Engineer: The target is an autotransporter-associated beta strand repeat-containing protein from Salmonella enterica, possibly a single domain. The site spans strands and loops, mostly toward this sequence's C-terminus.

Target: STLELNTGGDFDNAISGSGQVVKSGDKTLTLSGSNTYTGGTTISGGTLVASNVEALGTGDVTDDAVLELNTGG

Starting antibody Fv: VH: EVQLLESGGGLVQPGGSLRLSCAASGFTFSDDAMNWVRQAPGKGLEWVSSIYTYGGSTYYADSLKGRFTISRDNSKNTLYLQMNSLRAEDTAVYYCARQLSPSRLIWGQGTLVTVSS VL: QSVLTQPPSASGTPGQRVTISCTGTSSDFDLRLGVSWYQQLPGTAPKLLIYGNSKRASGVPNRFSGSKSGTSASLAISGLRSEDFADYYCGTLGLYSSAIVFGGGTRLEIK

Analyst: Every structure and binding outcome here is computed rather than measured. HC and LC mark the antibody's heavy and light chains, each numbered sequentially; unmarked residues are the target's.

Engineer: HC P102, in CDR-H3, rests against D63 and L67. Would P to K there mature affinity?

Analyst: Yes, predicted affinity rises sharply, making this our template, the running best. Lysine forms backbone hydrogen bonds with D63 and takes over the D64 salt bridge from LC K55. This acidic patch probably welcomes both the charge and the backbone NH that proline lacks.

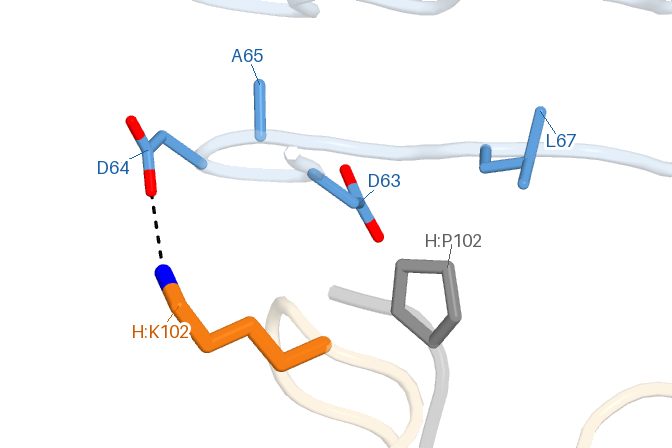
HC P to K at 102 near D63, D64, A65 and L67, with the old side chain gray, the new orange and target residues blue. Here and below, any dashes link polar atoms that lie close in one sampled model; the text goes by what most predictions agree on, which may be fewer bonds.

Engineer: HC Y54 contacts T28, and HC S103 grazes D63. Does mutating both to W cost us binding?

Analyst: Yes, much predicted binding is lost. No reliable pose emerges, so crowding by the indoles is only a guess.

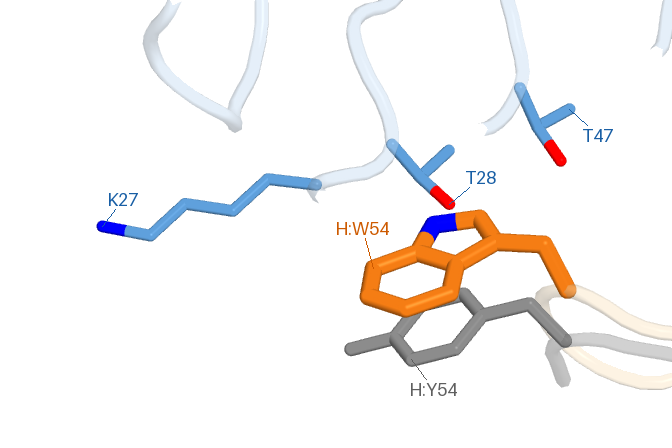
HC Y to W at 54, overlaid on the earlier pose near K27, T28 and T47.

Engineer: HC K102 holds D63 and D64; LC G94 brushes L69. Are HC K to P at 102 and LC G to N at 94 beneficial together?

Analyst: No, they are predicted to be detrimental. Proline returns to D63 and L67, and asparagine finds no steady partner. Losing lysine's bonds probably contributes.

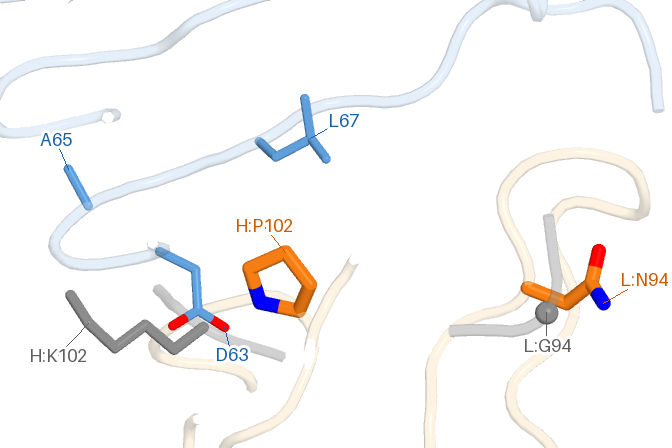
HC K to P at 102 and LC G to N at 94, overlaid near D63, A65 and L67.

Engineer: In CDR-H2, HC Y52 lies against V66 and E68, and HC Y54 against T28. Is binding better after Y to N at 52 and Y to P at 54?

Analyst: It's far worse in the prediction, with no dependable pose. Lost aromatic surface or a distorted loop could be responsible.

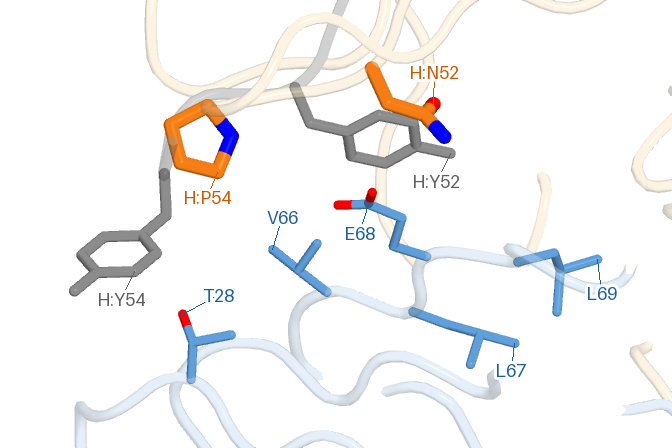
HC Y to N at 52 and Y to P at 54, near T28, V66 and E68.

Engineer: LC S98 touches L69 and hydrogen-bonds to T71. Would S to E there, with HC Y to M at 54 beside T28, mature affinity?

Analyst: No, predicted affinity erodes badly, and the pose is uncertain. Glutamate may suit this acidic target poorly, but methionine could also be to blame.

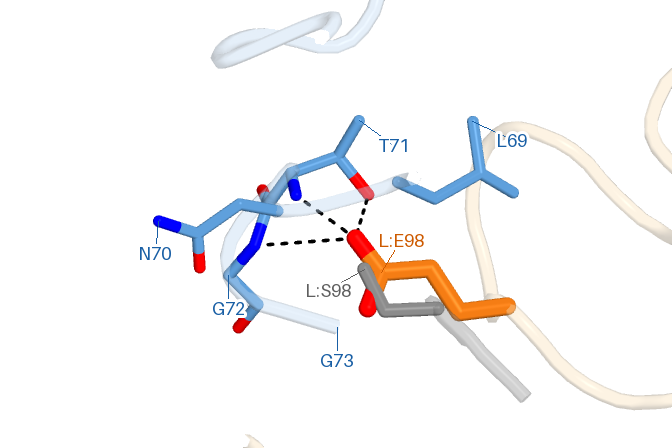
LC S to E at 98, near L69, N70 and T71.

Engineer: Neither HC G56 nor LC F29 steadily touches the target. Do HC G to D at 56 and LC F to I at 29 cost anything?

Analyst: No, modelled binding improves, and both join the template. Neither new residue makes steady contact, so the contacts offer no clear explanation.

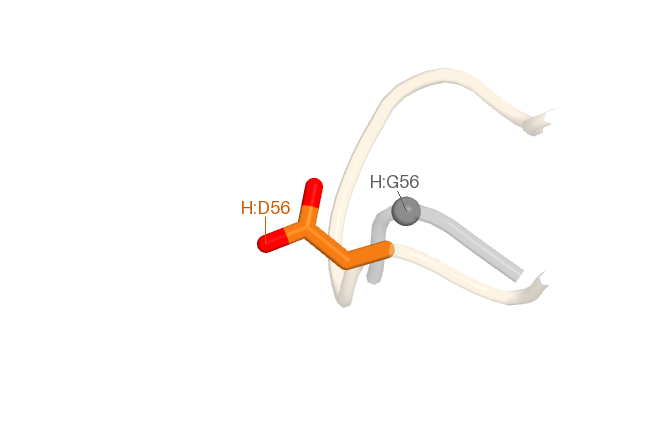
HC G to D at 56, with no target residue close enough to draw.

Engineer: HC Y52 still meets V66 and E68. Is Y to W at 52 beneficial alone?

Analyst: No, it is computed to be strongly detrimental. Tryptophan lies on E68 and L69, and E68 trades hydrogen bonds with HC S57 and HC Y59 for bonds with HC T53, perhaps a poor exchange in this template.

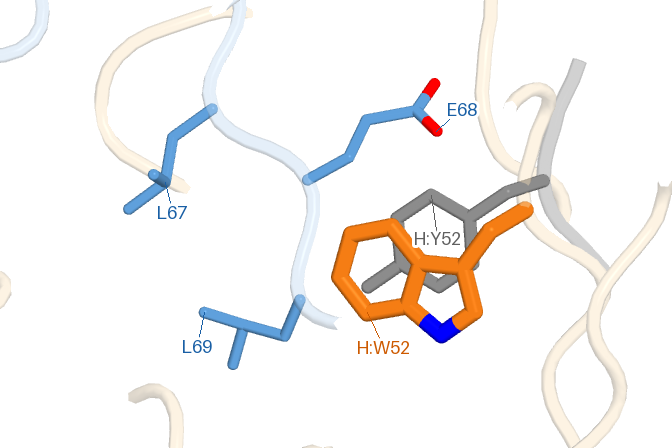
HC Y to W at 52, overlaid near L67, E68 and L69.

Engineer: HC L100 skims A65, and HC S103 skims D63 and L67. Is binding better after L to E at 100 and S to H at 103?

Analyst: No, predicted binding is much worse, although histidine hydrogen-bonds to D63 and presses on L67. Glutamate has no steady contact, and its charge may be unwelcome near the acidic patch.

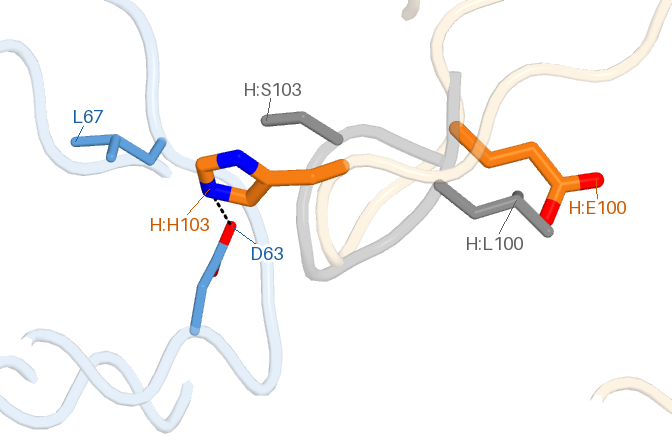
HC L to E at 100 and S to H at 103, with D63 and L67.

Engineer: Take HC Y to W at 52, beside V66 and E68, with LC G to V at 94, which brushes L69. Would that mature affinity?

Analyst: Yes, predicted affinity rises, and both enter the template. Tryptophan meets E68 and L69, with the same bond exchange as before. Since it hurts alone, valine makes the difference, despite only grazing L69. Perhaps valine steadies CDR-L3.

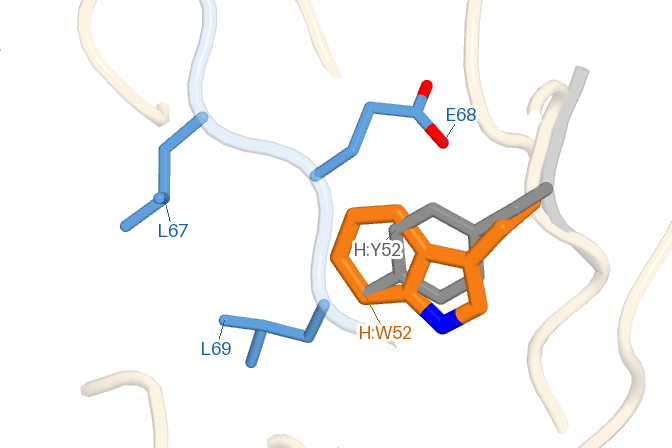
HC Y to W at 52, overlaid near L67, E68 and L69.

Engineer: HC W52 now covers E68 and L69; LC S97 lightly touches T71 and G73. Do HC W to Y at 52 and LC S to Y at 97 cost binding?

Analyst: Yes, the computed loss is large. Both positions keep their partners, but HC Y59 loses its backbone partners T71 and G72, which may explain the drop.

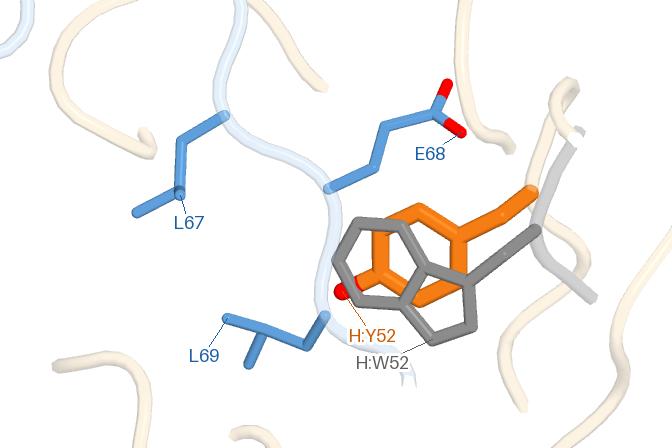
HC W to Y at 52, near L67, E68 and L69.

Engineer: HC Y54 now contacts V49 and N70, its backbone bonding to E68. HC Y59 holds N70 through G73. Are Y to P at 54 and Y to E at 59 beneficial?

Analyst: No, they are predicted to be very harmful, leaving no trustworthy pose. Both rings go, and proline cannot donate a backbone hydrogen bond; either could matter.

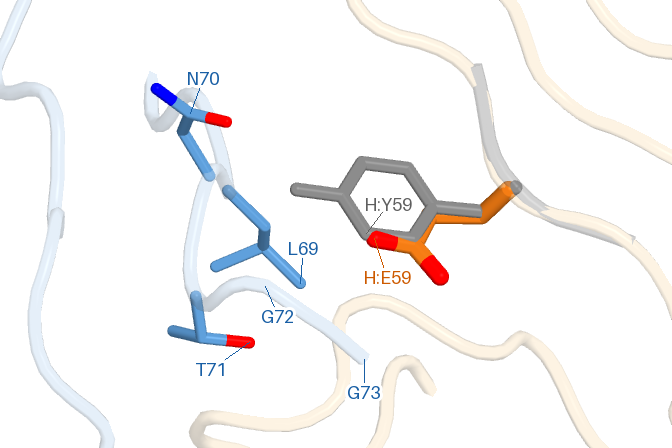
HC Y to E at 59, overlaid on the earlier pose near N70 through G73.

Engineer: HC Y59 and LC S98 both hydrogen-bond to T71. Is binding better after HC Y to L at 59 and LC S to V at 98?

Analyst: It's far worse as modelled, with no settled pose. Both hydroxyls disappear, probably depriving the target's terminal loop of polar partners.

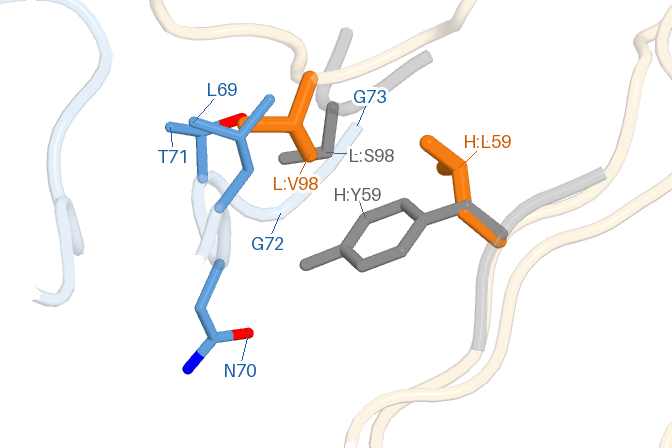
HC Y to L at 59 and LC S to V at 98, overlaid on the earlier pose near L69 through G73.

Engineer: LC L33 sits against V61 and L67. Would L to A there mature affinity, alongside HC Y to P at 54, by V49, E68 and N70?

Analyst: No, expected affinity falls steeply, and the pose is unresolved. Every round with this proline fares similarly, though it is never isolated, and alanine also sacrifices hydrophobic surface.

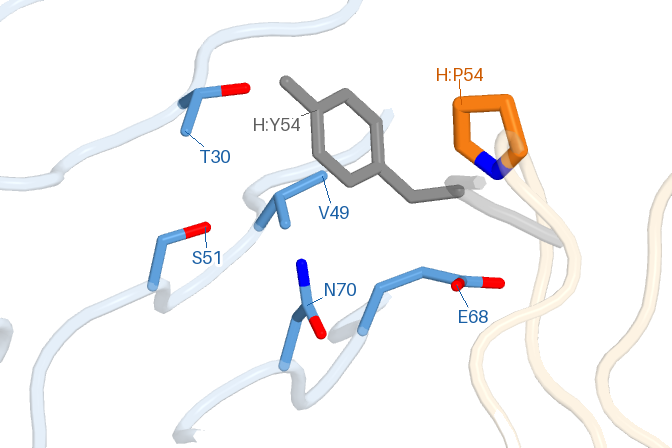
HC Y to P at 54, overlaid on the earlier pose near V49, E68 and N70.

Engineer: HC T53 hydrogen-bonds to E68; HC K102 now touches D64 and pairs backbones with A65. Do T to N at 53 and K to R at 102 cost anything?

Analyst: Yes, a great deal of predicted binding. Arginine bonds to D63's backbone and salt-bridges D64, but asparagine disengages, and HC Y54 loses V49 and its E68 bond. A loosened CDR-H2 seems the likelier cause.

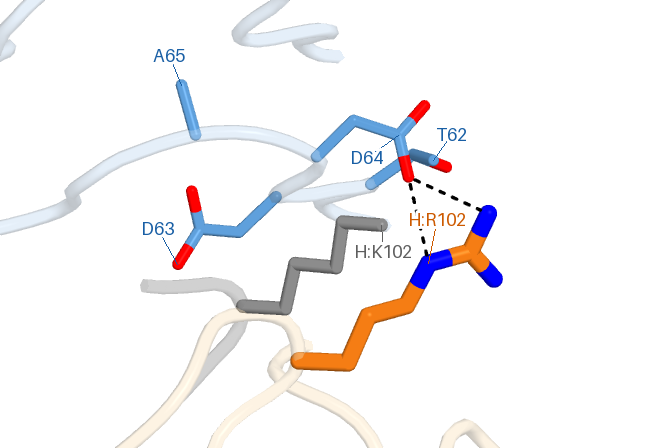
HC K to R at 102, near D63, D64 and A65.

Engineer: HC G55 has no steady contact, and LC Y96 leans on V53. Are HC G to R at 55 and LC Y to T at 96 beneficial?

Analyst: Yes, they are predicted to help, and the template takes both. Threonine keeps V53, and LC L33 gains L69. Arginine finds no steady partner but might complement the target's negative charge. Neither mutation can be credited alone.

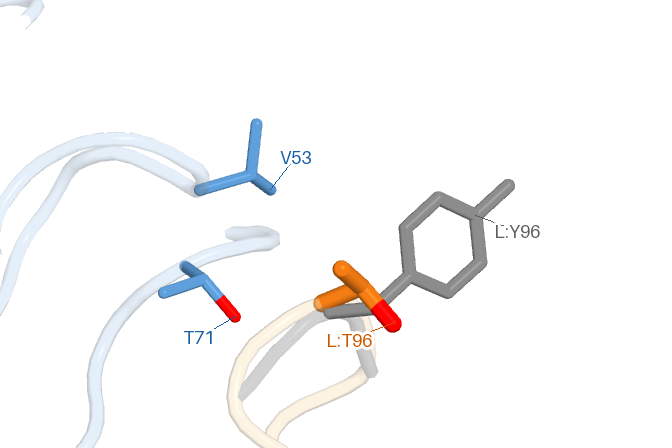
LC Y to T at 96, near V53 and T71.

Engineer: HC W52 contacts E68 and L69, and HC K102 contacts D64 and A65. Is binding better after W to Y at 52 and K to P at 102?

Analyst: No, the prediction is far worse. Tyrosine keeps those partners and proline meets D63 and L67, but HC S103 loses its D63 bond, and LC L33 leaves L67 and L69. The disruption seems to reach both chains.

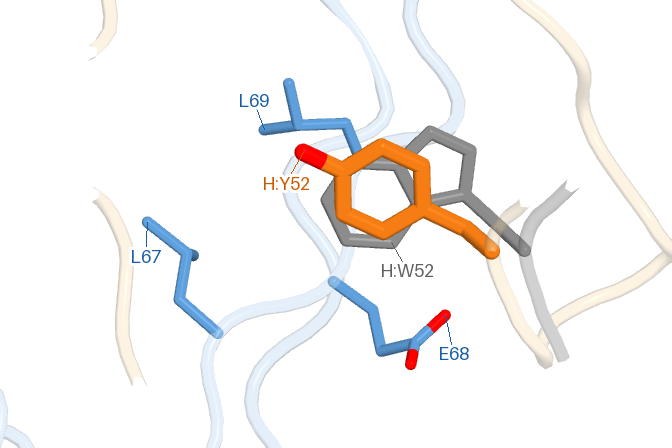
HC W to Y at 52, near L67, E68 and L69.

Engineer: HC S101 rests on A65; LC G34 grazes V61. Would HC S to G at 101 and LC G to N at 34 mature affinity?

Analyst: No, computed affinity erodes sharply. Asparagine bonds to V61's backbone, while glycine only skims D63, A65 and V66. LC L33 loses L69, and LC L95 loses packing against V53 and T71, probably outweighing the new bond.

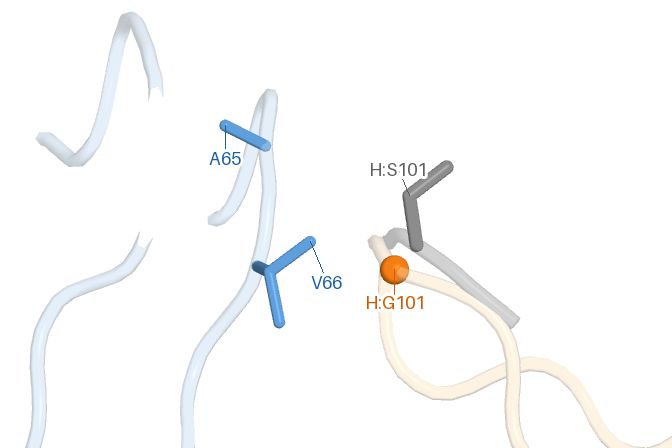
HC S to G at 101, near A65 and V66.

Engineer: Which design is best overall?

Analyst: The template carrying HC W52, R55, D56 and K102 with LC I29, V94 and T96. It is predicted to bind far better than the start, with a confidently modelled interface.

Its sequence: VH: EVQLLESGGGLVQPGGSLRLSCAASGFTFSDDAMNWVRQAPGKGLEWVSSIWTYRDSTYYADSLKGRFTISRDNSKNTLYLQMNSLRAEDTAVYYCARQLSKSRLIWGQGTLVTVSS VL: QSVLTQPPSASGTPGQRVTISCTGTSSDIDLRLGVSWYQQLPGTAPKLLIYGNSKRASGVPNRFSGSKSGTSASLAISGLRSEDFADYYCGTLVLTSSAIVFGGGTRLEIK

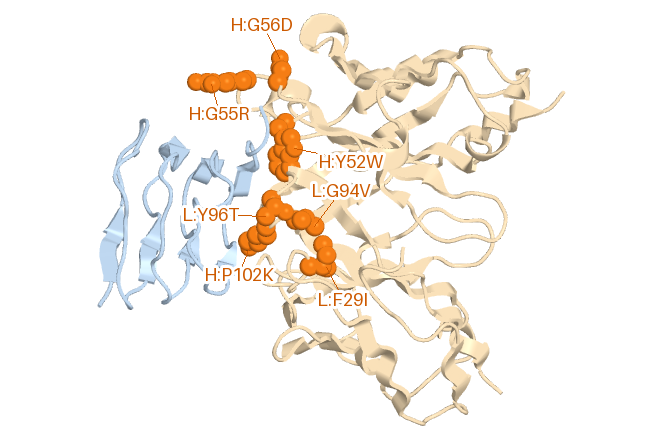
The final complex, with the target pale blue, the binder pale orange and mutated side chains as orange spheres.

Engineer: What does this target want from a binder?

Analyst: The predictions favor positive side chains facing its aspartates: most clearly HC K102 by D64, alongside the unvaried salt bridges from LC K55 to D64 and LC K68 to D60. They favor aromatic and hydroxyl groups along E68 through G72, supplied by HC T53, HC Y54, HC Y59 and LC S98, with HC W52 helping only in company with LC V94. LC leucines 33, 93 and 95 cover hydrophobic V53, L56, L67 and L69, while LC R32 bonds to the backbone around G57.

They disfavor proline at HC 102, and combinations that replace HC Y54, remove those hydroxyls or add glutamate at the interface. Most of those mutations come in pairs, so individual blame remains uncertain.